# Nanobody design against ApaG: what makes a variant better?

The target is the Co2+/Mg2+ efflux protein ApaG from Flavobacteriales.

Target sequence: MTTALNSGIIISVDSRYEEKFSNPIAKLYLFSYGIRIENKNEGAIQLISRYWKITDSNTHEREVKGEGVIGEKPIIKPGESYTYRSSCDFTTDMGKMSGYYVMKNLESGLNFNVEIPEFSLIVPYKLN

Starting nanobody, with both chains numbered sequentially: EVQLVESGGGLVQTGDSLRLSCAASGSGRTLIVMAWFRQAPGKQRELVARVVGLDDTKYADFAKVRFTISRDTAKQTVYLQMSSLRPEDTAVYYCAVQLRLWDYWGQGTQVTVSS

Computed backbone of the complex, before any changes:
Amino acid sequence: MTTALNSGIIISVDSRYEEKFSNPIAKLYLFSYGIRIENKNEGAIQLISRYWKITDSNTHEREVKGEGVIGEKPIIKPGESYTYRSSCDFTTDMGKMSGYYVMKNLESGLNFNVEIPEFSLIVPYKLN
Amino acid sequence: EVQLVESGGGLVQTGDSLRLSCAASGSGRTLIVMAWFRQAPGKQRELVARVVGLDDTKYADFAKVRFTISRDTAKQTVYLQMSSLRPEDTAVYYCAVQLRLWDYWGQGTQVTVSS
């Protein structure tokens, strides 16, 4: 689990290897990851868009940009949290993800970026 | 390319039940994230329910009691069982899935609930 605080926003990440959906023989390694976003600001914020940089252990990189998360643009009130879970696939048994959210301060109307701390996605048998 | 076909919508009366289905094809593998959204006229699209993996579900507050999401992994199909329908549930219902970090959407199925 990886946690970071930026711009009054706490982001926590956990990841899970999805063994039943994976097929190592076919070089398909599927993971899910959970995100918790806690708003420590005094005003409400809205998640507008996401950017991901995904790197396999073979150094191949991918980028994803999209509106919202899992079809939502959640509004997070002061002191509240929002959680979601999504998925990522790799052709190798480990990789990493990093990125940022574009957030909107609903009182000022201004957008700001919140970095997502880099986290690793590693098949359990690779962990010592 | 992923293709999504929703079905099961229609005109019903207050108190009725409907079961929506969404069949996915073309993914080449089992989908992990599947969801239902709805959009009423003049309103923003909103989550109804999602499932991640076999049983990790989340429901919107309005759906928690009256709606149930389920899936058939072998058929690559996600369902939305809707009960005790109300006129406020009138909307186009969309299926959504995520494959390789990209969202895919169906064309939607209309649900109309008359009083």

Everything here, structures and outcomes alike, is computed: a model predicts each complex and judges its interface, and nothing has been measured.

## I32E

Ile32 sits in CDR1 of the nanobody. The model gives no dependable pose for the starting design, so its contacts can't be read. This replacement swaps a greasy side chain for an acidic one.

The variant is predicted to bind worse, so the start remains the best design so far. Glu32 has no trustworthy pose either, and the contacts therefore can't explain the result. A charge replacing a nonpolar group is a plausible cause, no more.

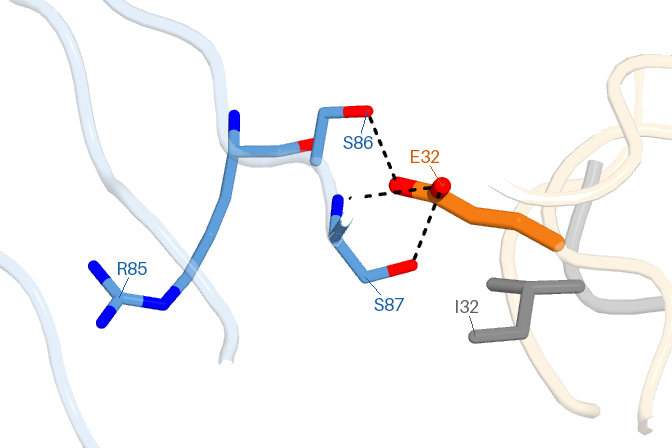
Close-up of I32E near target residues Arg85, Ser86 and Ser87, with the old side chain gray, the new one orange and the target's residues blue. These views use one predicted model apiece and draw its polar contacts as dashes; the text goes by what most predictions agree on, which may be fewer bonds.

## I32V

The same CDR1 position now gets a smaller side chain that is still nonpolar. Again, there are no reliable old contacts to compare.

This variant is predicted to bind better, and Val32 is carried forward. The model now places it against the target's Phe21, Leu30 and Ser87. Since Ile is nonpolar too, the gain can't be put down to greasiness alone; the slightly smaller size may suit this spot.

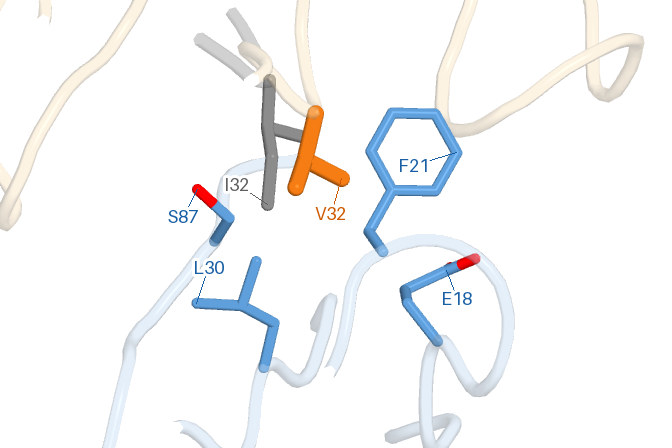
Close-up of I32V with target residues Glu18, Phe21, Leu30 and Ser87.

## R29I and Q98E

Two replacements arrive together. Arg29, in CDR1, lies against the target's Leu28, Leu30 and Asp89 and forms a salt bridge with Asp89. Gln98, in CDR3, touches Ser86 and hydrogen-bonds to it, and its side chain also hydrogen-bonds to the backbone of Ser87.

The pair is predicted to bind better than the best design so far, and both changes are kept. Ile29 has no lasting contact with the target, while Glu98 keeps Gln98's contacts and adds a hydrogen bond to the Ser87 side chain. Nearby, the binder's Thr30 now rests on Leu30. The extra polar contact may help, but this variant alone can't divide the credit.

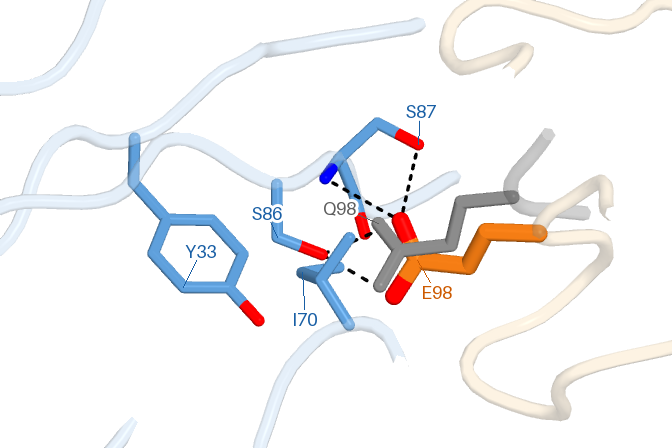
Close-up of Q98E with target residues Tyr33, Ile70, Ser86 and Ser87.

## I29R

This puts Arg back at position 29 while leaving Glu98 in place. Ile29 was making no steady contact.

The variant is predicted to bind about as well as the best design so far, which stays unchanged. Arg29 recovers its salt bridge with Asp89 and its contacts with Leu28 and Leu30, but Thr30 loses Leu30 and Glu98 loses its hydrogen bond to Ser86. Those losses may offset the salt bridge. Because this is effectively Q98E without R29I, it suggests that Glu98 accounts for most of the previous gain.

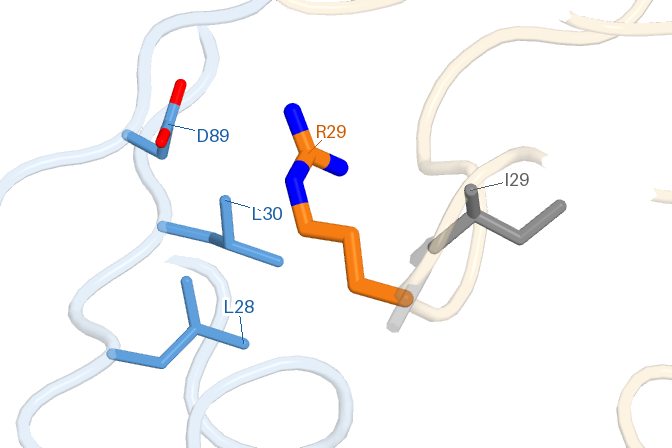
Close-up of I29R with target residues Leu28, Leu30 and Asp89.

## E98A

Glu98 in CDR3 hydrogen-bonds to the side chains of Ser86 and Ser87 and to the backbone of Ser87. Ala removes the acidic group.

The variant is predicted to bind worse, and Glu98 stays. Ala98 still touches Ser86, and its own backbone hydrogen-bonds to Ser87, but the side-chain hydrogen bonds are gone. Their loss is the likely reason.

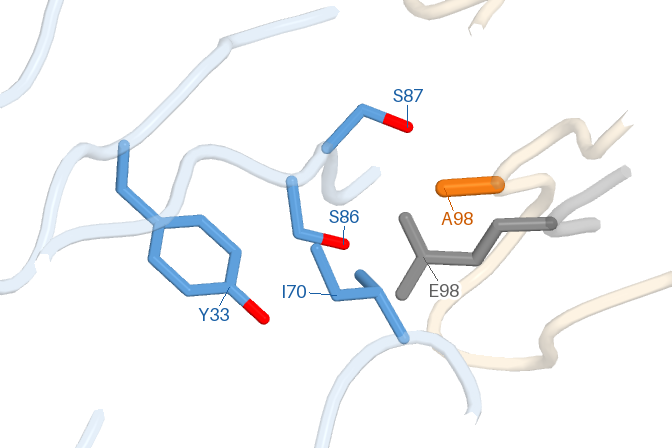
Close-up of E98A with target residues Tyr33, Ile70, Ser86 and Ser87.

## L54T

Leu54, in CDR2, leans on the target's Lys20 and Phe21. Thr is smaller and more polar.

Predicted binding is about the same, so Leu54 is retained. Thr54 keeps Phe21 but loses Lys20, which suggests that the Lys20 contact contributes little.

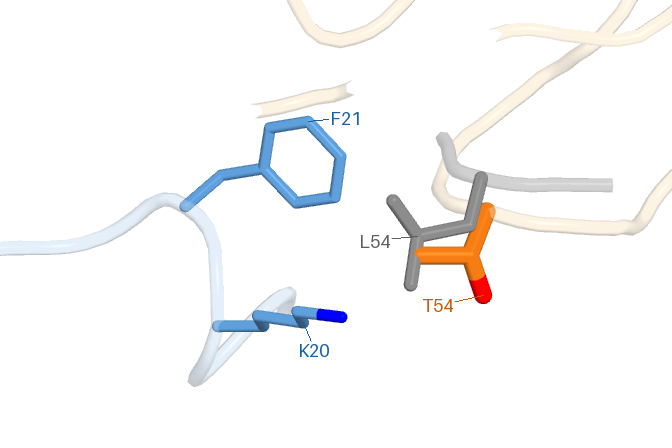
Close-up of L54T with target residues Lys20 and Phe21.

## L31R

Leu31 in CDR1 only grazes Phe21. The replacement is long and positively charged.

This variant is predicted to bind far worse, and it is dropped. The model no longer settles on a dependable pose, so there are no new contacts to interpret. So slight an old contact doesn't explain so large a drop; the added bulk and charge may disturb the loop's fit.

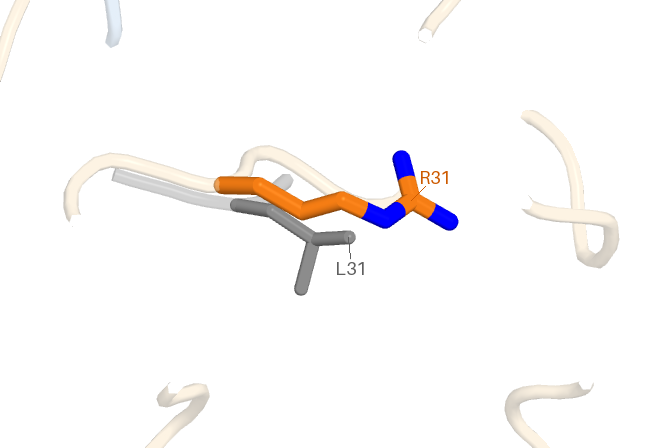
Close-up of L31R, with no target residue close enough to be drawn.

## W102Y

Trp102, in CDR3, makes only a marginal contact with the target's Lys65. Tyr is also aromatic, but smaller and with a hydroxyl group.

The variant is predicted to bind better, and Tyr102 joins the best design so far. It now rests against Val64. The smaller ring probably fits more closely here.

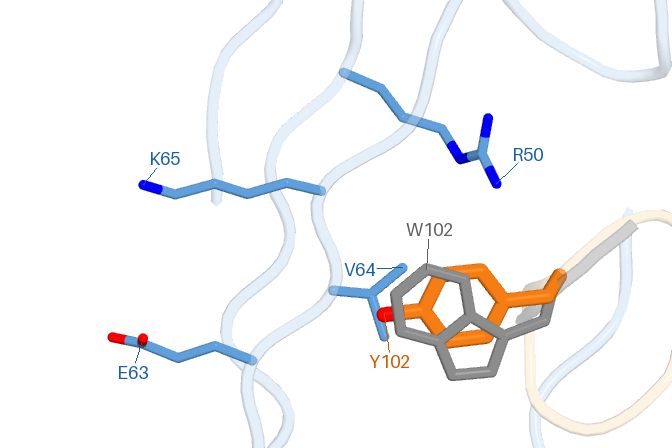
Close-up of W102Y with target residues Arg50, Glu63, Val64 and Lys65.

## L54K and L101A

Leu54 touches Lys20 and Phe21. Leu101, in CDR3, nestles among Tyr33, Ile54, Val64 and Cys88, and its backbone hydrogen-bonds to Arg50.

Together, these replacements are predicted to bind far worse, and neither is kept. Lys54 just reaches Phe21, and Ala101 keeps only Val64 and the backbone hydrogen bond. The binder's Arg100 and Asp103 gain salt bridges with Asp89 and Arg50, but these don't rescue the prediction. Lost nonpolar contact at 101 is a likely factor, though the two changes aren't separated.

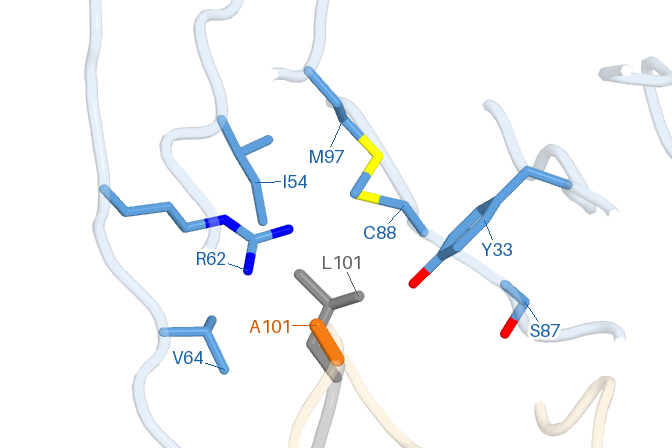
Close-up of L101A with target residues Tyr33, Ile54, Arg62, Val64, Ser87, Cys88 and Met97.

## L54G and Y102W

Leu54 again starts on Lys20 and Phe21, and Tyr102 on Val64. One replacement removes a side chain; the other restores the larger aromatic.

The pair is predicted to bind worse, so both original residues remain. Gly54 has only a trace of contact with Phe21, while Trp102 still rests on Val64. The contacts point to position 54, but Trp102 was also the less favored residue earlier, so the cause stays open.

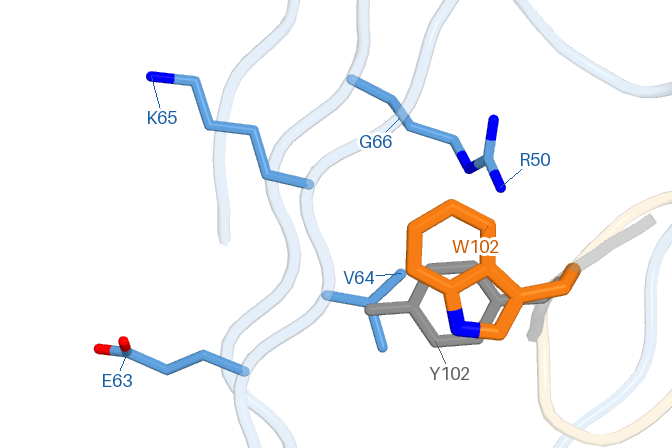
Close-up of Y102W with target residues Arg50, Glu63, Val64, Lys65 and Gly66.

## D103L

Asp103, in CDR3, uses its side chain to hydrogen-bond to the backbone of Gly71. Leu can't do that.

This variant is predicted to bind better, and Leu103 is carried forward. It packs against the target's Ile70 instead. Matching a nonpolar side chain with a nonpolar neighbor probably outweighs the lost hydrogen bond.

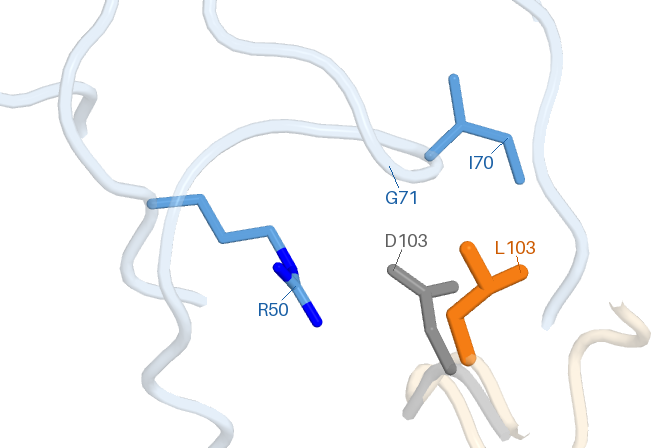
Close-up of D103L with target residues Arg50, Ile70 and Gly71.

## L101K

Leu101 is still surrounded by Tyr33, Ile54, Val64 and Cys88. Lys is long and carries a positive charge.

Predicted binding is about the same, and Leu101 stays. Lys101 keeps all those contacts and adds hydrogen bonds to Tyr33, Ser86 and the backbone of Ser87, while Glu98 shifts its packing from Ser86 to Ile70. The long carbon chain of Lys may stand in for Leu, with no net gain from the new polar contacts.

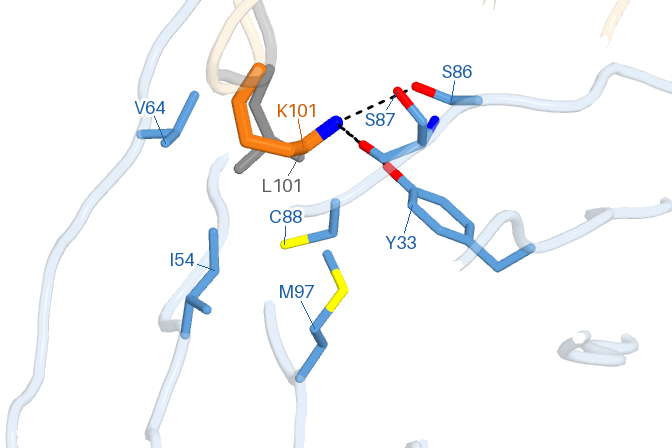
Close-up of L101K with target residues Tyr33, Ile54, Val64, Ser86, Ser87, Cys88 and Met97.

## V52P and L54Y

Both positions are in CDR2. Val52 lies against Arg85, and Leu54 against Lys20 and Phe21.

The double variant is predicted to bind far worse, and the best design so far stands. Pro52 loses steady contact. Tyr54 touches Glu18, Phe21, Ser32, Arg85, Ser86 and Ser87, with hydrogen bonds to Ser87 and, through its own backbone, to Arg16. Meanwhile Thr30 loses Phe21 and Leu30, and Val32 loses Glu18. Bulky Tyr may displace these neighbors, but rigid Pro could equally be to blame.

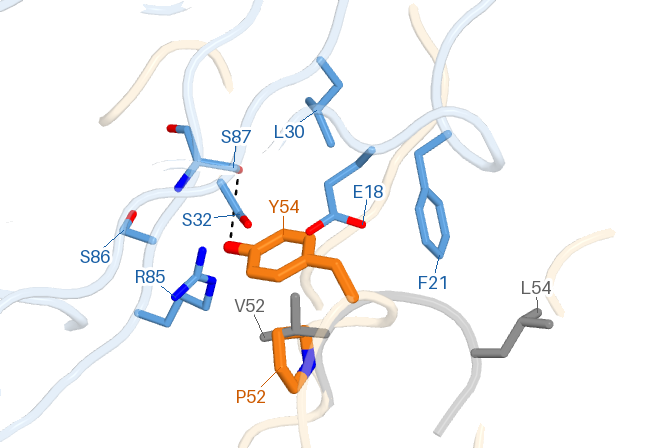
Close-up of V52P and L54Y with target residues Glu18, Phe21, Leu30, Ser32, Arg85, Ser86 and Ser87.

## V32G and D56E

Val32 touches Glu18, Phe21, Leu30 and Ser87. Asp56, in CDR2, forms a salt bridge with the target's Arg16.

This pair is predicted to bind far worse, and both replacements are dropped. Gly32 scarcely meets Ser87, whereas Glu56 keeps the salt bridge and also reaches Arg85. The missing side chain at 32 is therefore the likelier problem, although the two changes were not tested apart.

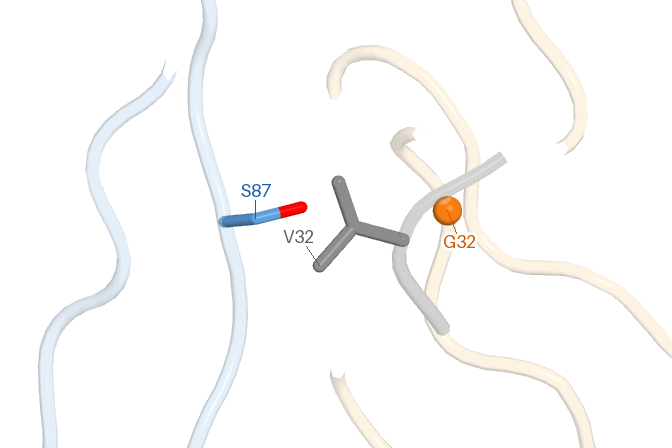
Close-up of V32G with target residue Ser87.

## Y102H

Tyr102 rests on Val64, and its side chain hydrogen-bonds to the backbone of Lys65. His is a smaller, more polar aromatic.

The variant is predicted to bind about equally well, so Tyr102 is kept. His102 makes only light contact with Arg50, Val64 and Lys65. The contacts look weaker, yet the prediction hardly moves, and they don't show why.

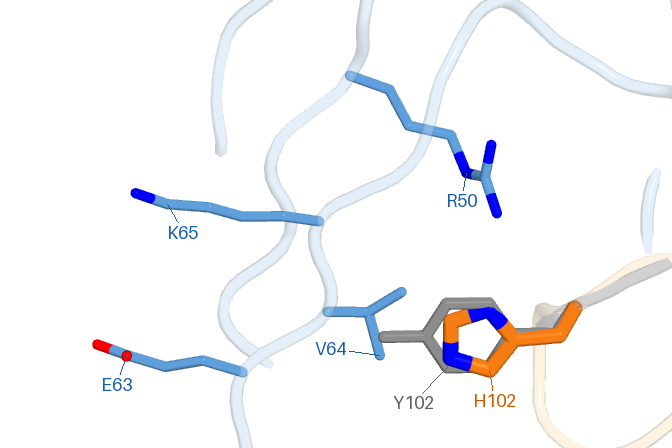
Close-up of Y102H with target residues Arg50, Glu63, Val64 and Lys65.

## V32D

Val32 once more starts against Glu18, Phe21, Leu30 and Ser87. Asp is similar in size but acidic.

It is predicted to bind far worse, and Val32 remains. Asp32 still touches Leu30 and Ser87 and hydrogen-bonds to Ser87, but it loses Phe21 and brings a negative charge close to Glu18. That repulsion, in a largely nonpolar spot, is the probable reason.

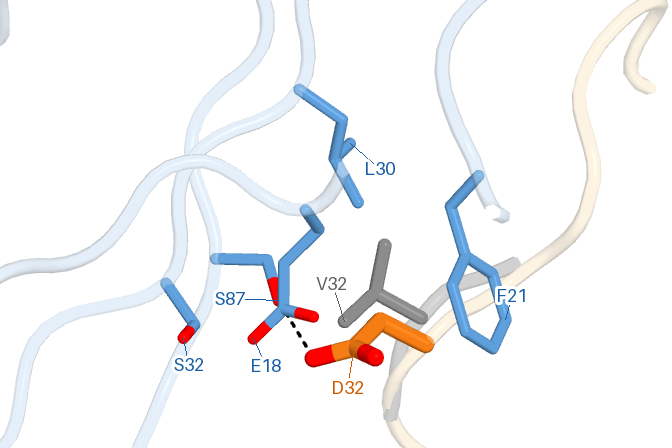
Close-up of V32D with target residues Glu18, Phe21, Leu30, Ser32 and Ser87.

## L54G

This tests Gly54 by itself, with Tyr102 in place. Leu54 touches Lys20 and Phe21.

Predicted binding is about the same, and Leu54 stays. Gly54 only brushes Phe21, so Leu54's contacts seem to add little. This makes Trp102 the likelier cause of the earlier L54G and Y102W result, although residue 103 has changed since then.

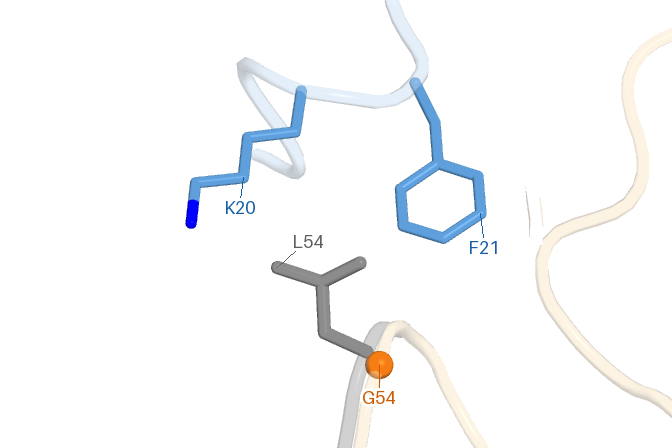
Close-up of L54G with target residues Lys20 and Phe21.

## The overall best design

The best design combines R29I, I32V, Q98E, W102Y and D103L. It is predicted to bind far better than the start, and the model is confident of its interface.

Final sequence: EVQLVESGGGLVQTGDSLRLSCAASGSGITLVVMAWFRQAPGKQRELVARVVGLDDTKYADFAKVRFTISRDTAKQTVYLQMSSLRPEDTAVYYCAVELRLYLYWGQGTQVTVSS

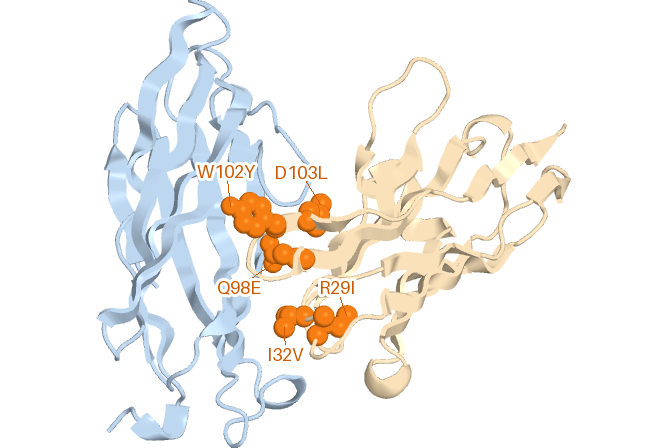
The whole final complex, with the target pale blue, the binder pale orange and the side chains that differ from the start shown as orange spheres.

## What this target wants from a binder

The predictions favor a small nonpolar side chain at position 32, facing Phe21 and Leu30. Val does best there; acidic residues do worse, and Gly fares badly in a paired change. Arg at neighboring position 31 is also best avoided.

In CDR3, position 98 calls for a side chain that can hydrogen-bond to Ser86 and Ser87, and Glu is favored over Ala. Position 101 wants length and nonpolar contact around Tyr33, Ile54, Val64 and Cys88: Leu and Lys are predicted to be about equal, while Ala looks poor, though only alongside L54K. At 102, beside Val64, Tyr is favored over Trp, and His is about as good. At 103, nonpolar Leu against Ile70 is favored over Asp.

CDR2 is more mixed. Position 54 tolerates Leu, Thr or Gly, so it is a weak place to look for gains; Lys and Tyr appear only in paired variants that do badly. Asp56 offers a salt bridge to Arg16 that seems worth keeping, though it was never tested alone. Position 29 accepts Ile or Arg, a reminder that a visible salt bridge need not improve predicted binding.